# Designing a nanobody against a Megamonas restriction endonuclease

Target, a restriction endonuclease from Megamonas (possibly one domain of it): MKTYIECKYWNSNKTIGREEIQKLAGAAMMDGVKNAIFITTSTYNENAFETARALNKNGFNINLWTTKDLLAFINK

Starting nanobody, numbered sequentially along the chain: QVQLQESGGGLVQAGGSLRLSCAASGQTSSIFIMGWFRQAPGKEREFVALIIWYNGNTYYADSVQGRFTISRDNAETTVYLQMNSLKPEDTAVYYCAALDTTRSVADELFAYWGQGTQVTVSS

In silico complex, binder last:
């Protein structure tokens, strides 16, 4: 299954917010893909999760992963 | 584009050691994670170890924890897998893989794979 993947890391303890999730969804849509994974070495704030949930109610499959989520996936 | 080349495989007796290398070339500045996977005949490919390029943090599969060590050369885009206390069940083709920071549509999480290097552990 085609999935749009974006990885980000930060030199500081900045959290990932709504704007980054909206950009991910927009980029995925432009490529005709509704499955997307965002991966960060940082964390997500509540607005990021809220945005992903809203997009997922509208036909997207947005996955917000930290390093822990990535490791759980590859260990299966 | 990133190209990965493994080396260091071979035949070793149980209890022995081997060191695998994976050299990355091409657009290596975008590498996010490098790691090792392995596949024994008739089995599914399984995770072995990975290193997060930015901070150097390492992670291991339970089956190799304490025996294998992934490391990197800070000056080169090369990762190593030091394999100690080898067991016959470690016999497999070992693959280097990389995940980069570019936005991309992909069929698999890891976009780049080496050709593999055979490790055979005899009793």
């Amino acid at each position: 299954m085609k999935t749009y993947i974006e990885c980000k890391y930060w030199n500081s303890n900045k959290t990932i917010g709504r704007e980054e999730i909206q950009k991910l969804a927009g980029a995925a849509m432009m490529d005709g893909v509704k499955n997307a994974i965002f991966i960060t070495t940082s964390t997500y704030n509540e607005n990021a999760f809220e945005t992903a949930r809203a997009l997922n109610k509208n036909g997207f499959n947005i996955n917000l992963w930290t390093t822990k989520d990535l490791l759980a996936f590859i260990n299966k | 584009q990133v190209q990965l080349q493994e080396s260091g495989g071979g035949l070793v007796q149980a209890g022995g050691s081997l060191r695998l290398s994976c050299a990355a070339s091409g657009q290596t500045s975008s590498i996010f994670i490098m790691g090792w996977f392995r596949q024994a005949p008739g089995k599914e490919r399984e995770f072995v170890a990975l290193i997060i390029w930015y901070n150097g943090n390492t992670y291991y599969a339970d089956s190799v924890q304490g025996r294998f060590t992934i490391s990197r050369d800070n000056a080169e885009t090369t990762v190593y897998l030091q394999m100690n206390s080898l067991k016959p069940e470690d016999t497999a083709v070992y693959y280097c893989a990389a995940l980069d920071t570019t936005r991309s549509v992909a069929d698999e999480l890891f976009a780049y794979w080496g050709q593999g290097t055979q490790v055979t552990v005899s009793s």

All structures and outcomes here are a model's predictions, plausible but untested by experiment.

## L99W and A106R

Q: With the starting nanobody as the template, what do L99W and A106R in CDR3 do?

A: The variant ranks worse. In the template, L99 rests against target C7, and the A106 backbone hydrogen-bonds to target T3. The variant cannot be placed reliably, so crowding by the larger side chains is only a guess.

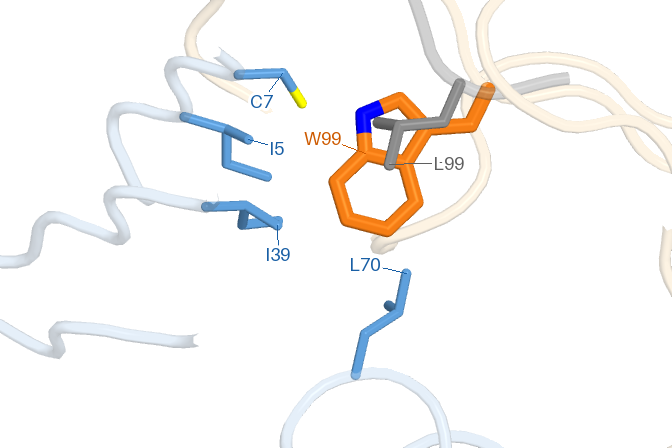
L99W near target I5, C7, I39 and L70, with old side chains gray, new ones orange and target residues blue. Only one of the repeated predictions is pictured each time, with dashes for its possible hydrogen bonds; the text counts only contacts that most of the models share.

## I52L and Y59R

Q: How do the CDR2 mutations I52L and Y59R fare?

A: They underperform in silico. Residue 52 shifts from target T67 to L71, while binder Y54 picks up T67. R59 still touches target L71, but charged arginine may suit that hydrophobic helix residue less than tyrosine does.

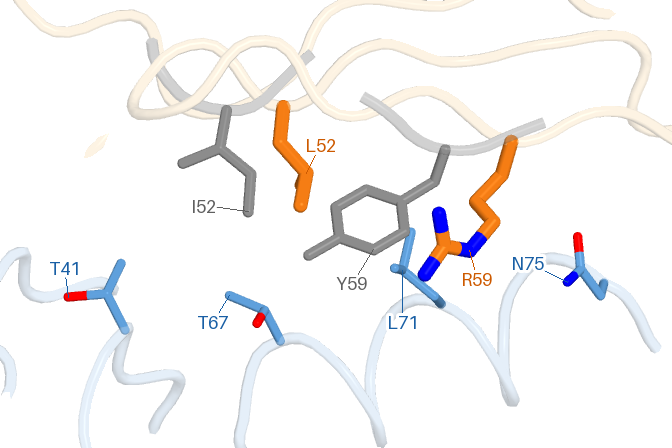
I52L and Y59R beside target T67 and L71.

## F32Y, D107E and L109Q

Q: What follows from combining F32Y in CDR1 with D107E and L109Q in CDR3?

A: This is a far poorer predicted binder, with no dependable pose. The template's F32 lies against target C7, K8, Y9 and T41, its D107 forms a salt bridge with target K2, and its L109 covers target W65, L70 and F73. Polar glutamine on that hydrophobic patch is a plausible, unproven cause.

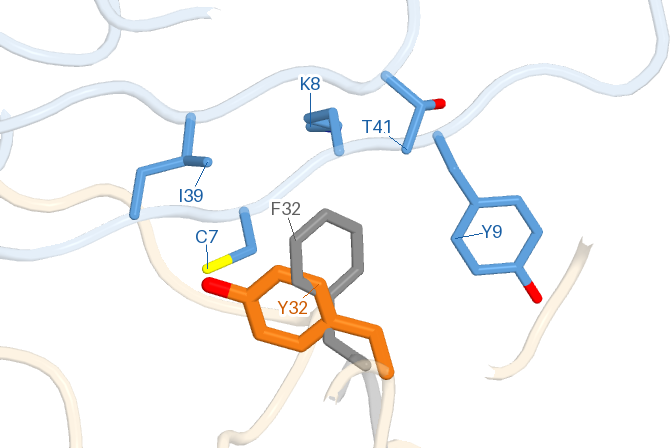
F32Y, overlaid on the template's pose, near target C7, K8, Y9 and T41.

## L50I and E108K

Q: Do L50I in CDR2 and E108K in CDR3 change the ranking?

A: It stays about level, and the template is kept. I50 retains the contact with target L71 and adds I74. Residue 108 only grazes target I5 with either charge, which may explain why the reversal is tolerated.

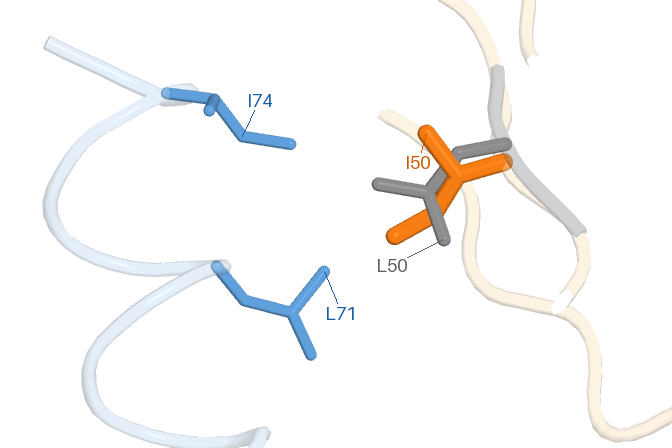
L50I beside target L71 and I74.

## F32A, D107Q and L109I

Q: What happens with F32A, D107Q and L109I?

A: The variant ranks about the same, so the template stays. A32 gives up the phenylalanine's packing, Q107 loses the salt bridge to target K2, and I109 holds target W65 and F73 but not L70. The contacts do not explain why these losses cost so little.

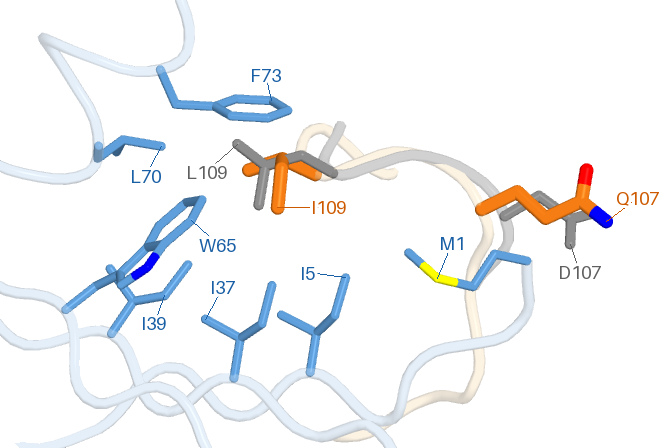
L109I and D107Q with target M1, W65, L70 and F73.

## F32V and F110G

Q: How does F32V pair with F110G in CDR3?

A: The pair ranks far worse, and the model finds no trustworthy placement. F32 lies on the target around Y9, whereas F110 merely brushes target I74. Since an alanine at 32 was tolerated, glycine at 110 may be loosening CDR3, though neither mutation is tested alone.

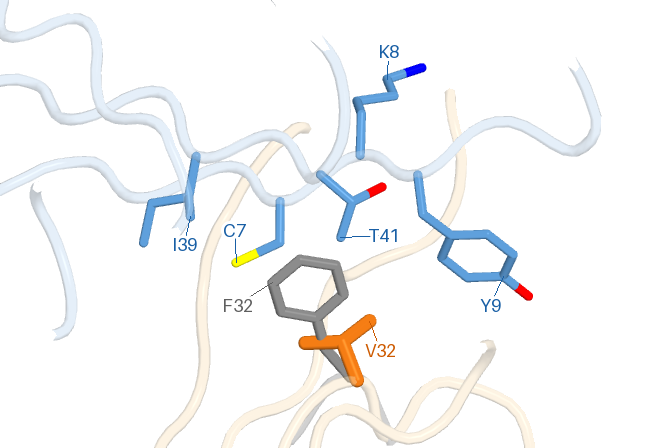
F32V, overlaid on the template's pose, near target C7, K8, Y9 and T41.

## T101L, R103L and D107E

Q: What is the effect of T101L, R103L and D107E in CDR3?

A: The result is a poorer predicted binder. L101 gains packing on target C7 and Y9, and L103 still lies against target Y4 and E6. However, the salt bridges from binder 103 to target E6 and from binder 107 to target K2 disappear, and the added packing apparently does not compensate.

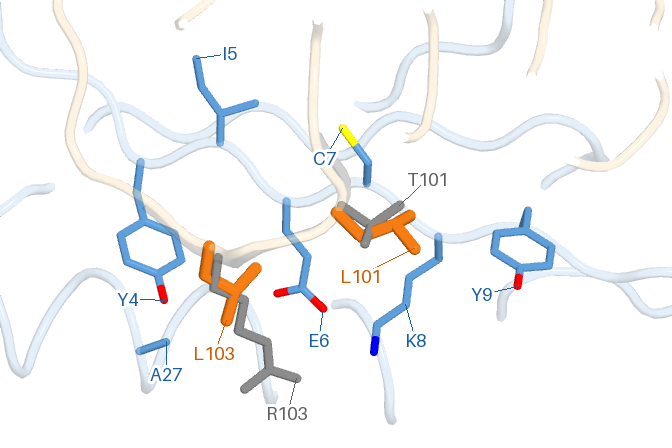
R103L and T101L along target Y4, E6, C7 and Y9.

## F32R and S104I

Q: Where do F32R and S104I leave the design?

A: It ranks roughly where it was, and the template is unchanged. R32 leaves the phenylalanine's site for target W10, which binder I33 and I52 now also touch. In CDR3, I104 packs against target I5 in place of a backbone hydrogen bond. Gains and losses seem to cancel.

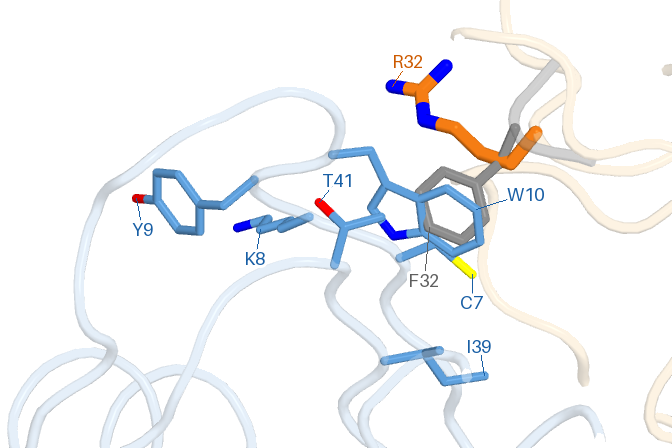
F32R near target C7, Y9, W10 and T41.

## Y54F and L109P

Q: What comes of Y54F in CDR2 with L109P?

A: The variant underperforms in silico. F54 stays on target Y9 but, lacking a hydroxyl, loses the hydrogen bond to the target's W10 backbone. P109 keeps target L70 and F73 while trading W65 for I39. Proline also restricts the backbone, so either mutation could be responsible.

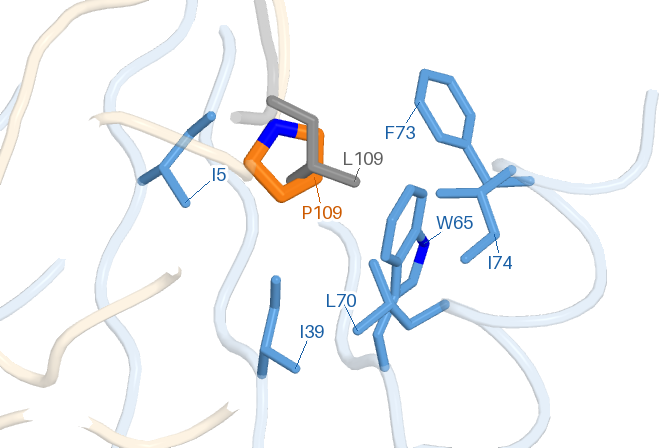
L109P among target I39, W65, L70 and F73.

## Y59G, L99V and D107F

Q: How do Y59G, L99V and D107F perform together?

A: They rank worse, leaving the pose uncertain. In the template these positions touch target L71, C7 and K2, respectively. Glycine and valine offer less packing surface, and phenylalanine cannot form a salt bridge, but their effects cannot be separated.

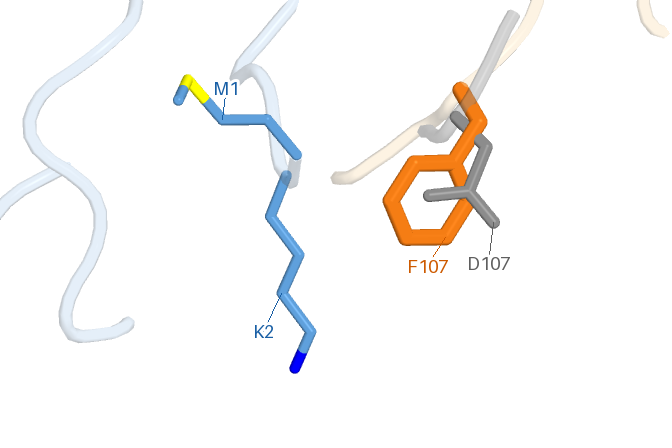
D107F near target M1 and K2.

## Y54R, N55D and R103A

Q: What do Y54R and N55D in CDR2 do alongside R103A?

A: The variant outperforms the template in silico and replaces it. R54 keeps the packing on target Y9 and adds a backbone-mediated hydrogen bond to it, as do binder I31 and F32. Residue 55 makes no lasting contact before or after. A103 still touches target Y4 and E6, shedding both the E6 salt bridge and a like charge near target K8. The closer hold on Y9 may contribute.

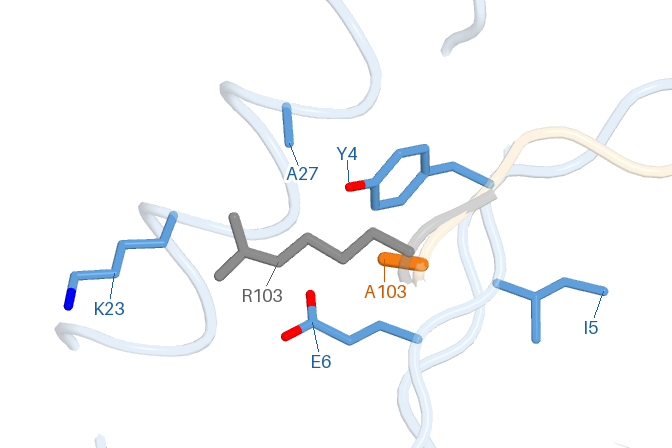
R103A beside target Y4, I5 and E6.

## I31M and V105W

Q: On this template, what do I31M in CDR1 and V105W in CDR3 bring?

A: They make a poorer predicted binder. M31 loses the hydrogen bond to target Y9. W105 keeps target Y4, D31 and V33 but swaps K2 for T3. Binder D107 loses its salt bridge and binder L109 leaves target I5, suggesting that the bulky ring displaces the loop.

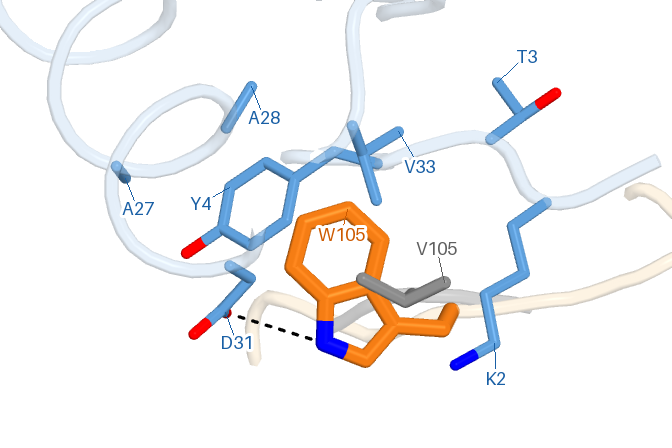
V105W near target K2, T3, Y4, D31 and V33.

## F32I and Y59E

Q: How does the template respond to F32I and Y59E?

A: This variant ranks worse. I32 only skims target C7 and Y9, and the hydrogen bonds from binder 31, 32 and 54 to Y9 vanish. E59 keeps target L71 but loses T67. A looser fit at both sites probably contributes.

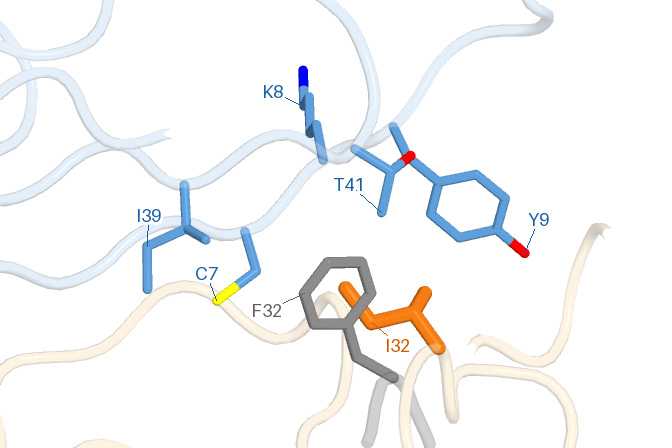
F32I near target C7, Y9, I39 and T41.

## I33A and A103S

Q: What results from I33A in CDR1 and A103S?

A: The variant is a better predicted binder and becomes the template. Residue 33 gives up only a marginal contact with target L70. Residue 103 switches from packing on target Y4 and E6 to pairing its backbone with I5, as in a β-sheet. Binder F37, D55 and L99 gain target I74, Y9 and L70, respectively, which may help offset the hydrogen bonds that binder I31 and F32 lose to Y9.

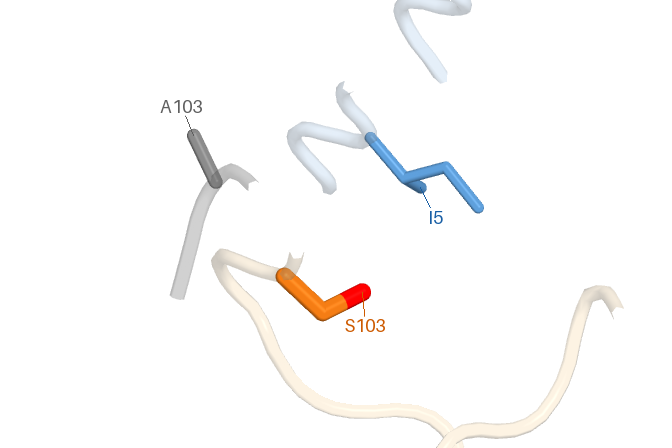
A103S beside target I5, with the old binder overlaid on the new pose.

## S103T and L109Q

Q: What about S103T with L109Q?

A: The design ranks far worse and has no reliable pose. The template's S103 pairs with target I5, and its L109 nestles against target I5, W65, L70 and F73. Both variants carrying Q109 fall sharply, which suggests this site needs a nonpolar side chain, although branched T103 may also interfere.

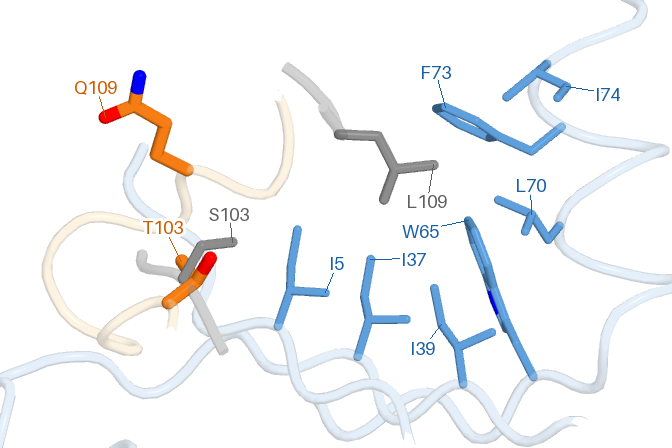
L109Q and S103T, overlaid on the template's pose, near target I5, W65, L70 and F73.

## S104T and V105L

Q: How do S104T and V105L compare with the template?

A: They rank better, and both are carried forward. T104 keeps the hydrogen bond to target D31 and, with its extra methyl group, now packs against target K2 and V33. L105 retains the backbone pairing with target T3 and reaches I5. The gain plausibly comes from adding packing while preserving hydrogen bonds.

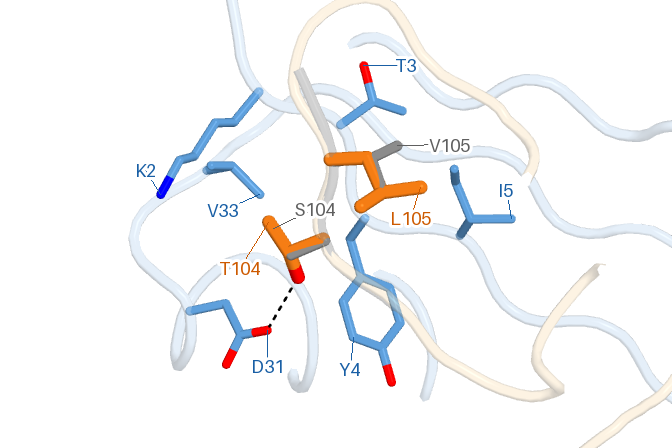
S104T and V105L with target K2, T3, I5, D31 and V33.

## T101I and S103A

Q: What do T101I and S103A do to the updated template?

A: The variant underperforms by a wide margin in silico. I101 still pairs with the target's C7 backbone, but the hydrogen bond to target I5 passes from binder 103 to T104, leaving A103 against target Y4 and E6. T104 loses target K2 and D31, so the loop appears to slip along the strand.

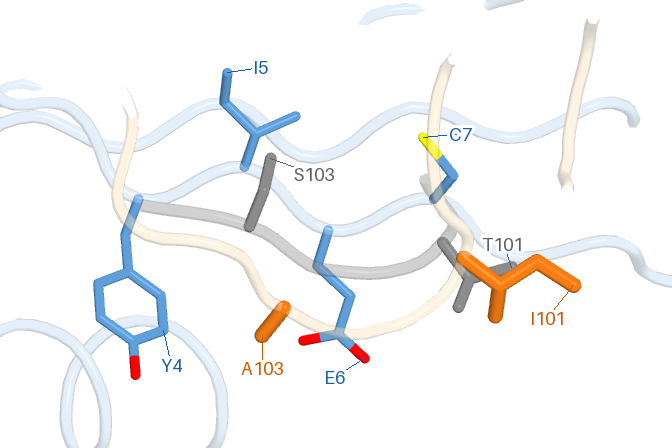
S103A and T101I along target Y4 to C7, with the old binder overlaid on the new pose.

## T101I, S103A and L105V

Q: And if T101I and S103A are combined with L105V?

A: This ranks worse than the template, though less severely. Binder 101, 103 and 105 keep their backbone bonds to target C7, I5 and T3, and V105 still touches I5. Binder F32 loses target K8, but the contacts otherwise say little about the decline.

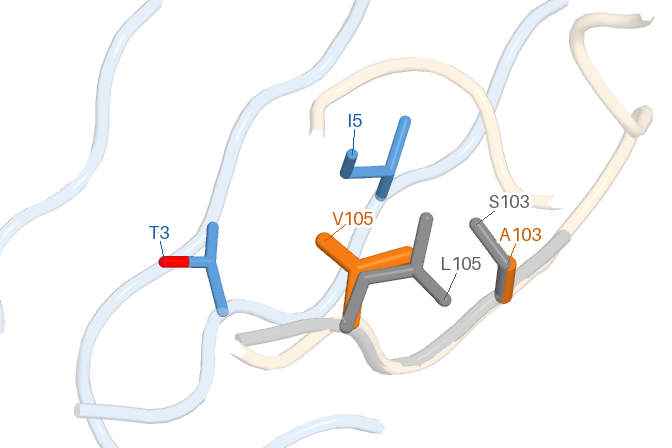
L105V and S103A beside target T3 and I5.

## S103A and A106G

Q: What is the outcome of S103A with A106G?

A: The pair gives a poorer predicted binder. G106 gains a backbone hydrogen bond to target T3, where alanine only grazed M1 and K2. A103 loses the pairing with target I5 and leans on Y4. Every return to alanine at 103 ranks worse, hinting that serine steadies the loop, though other mutations always accompany it.

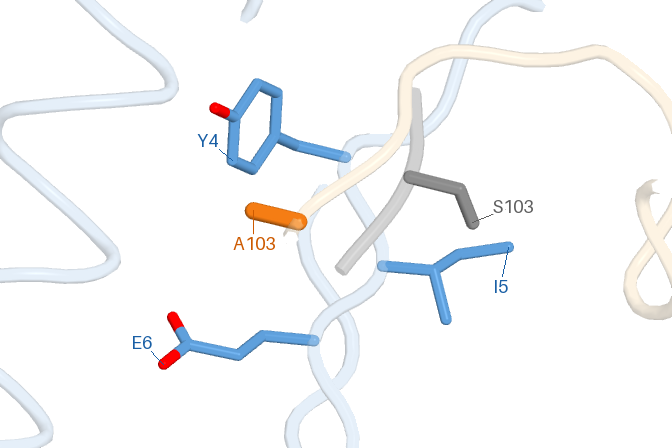
S103A near target Y4, I5 and E6, with the old binder overlaid on the new pose.

## The final design

The best design carries I33A, Y54R, N55D, R103S, S104T and V105L. It ranks far better than the start, and its interface is predicted with confidence.

Final sequence: QVQLQESGGGLVQAGGSLRLSCAASGQTSSIFAMGWFRQAPGKEREFVALIIWRDGNTYYADSVQGRFTISRDNAETTVYLQMNSLKPEDTAVYYCAALDTTSTLADELFAYWGQGTQVTVSS

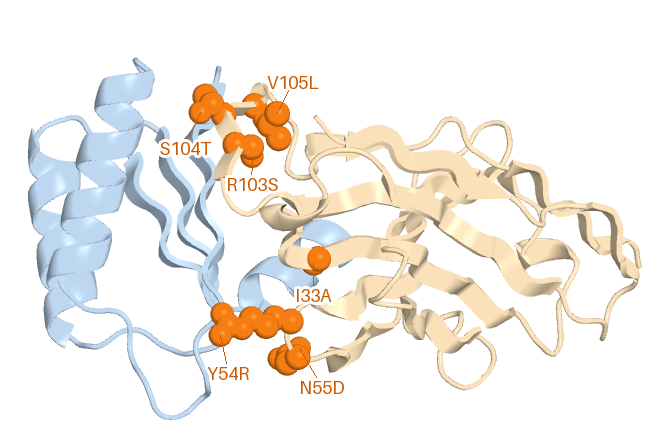
The whole final complex, with the target pale blue, the binder pale orange and side chains that differ from the start as orange spheres.

## What this target wants from a binder

The predictions favor a CDR3 that runs along the target's N-terminal strand, with binder 101, 103 and 105 pairing through their backbones with target C7, I5 and T3. Small polar side chains suit this stretch: threonine at 101, serine at 103, and threonine at 104, which hydrogen-bonds to target D31. Leucine at 105 adds packing on target I5. The starting salt bridges appear dispensable.

They also favor hydrophobic cover for the target's helix and its neighbors. Binder L109 sits on target I5, W65, L70 and F73, with isoleucine tolerated in one variant, and binder L99 spans target C7 and L70. Binder F37, F47 and F110 meet target I74, while binder Y59 lies on target T67 and L71. Binder F32, R54 and D55 gather around target Y9, although F32 is sometimes replaceable.

Judging from combined mutations, the predictions disfavor glutamine or proline at binder 109, glycine at 110, tryptophan at 105, larger hydrophobic residues at 101, and the replacements tried for L99 and Y59.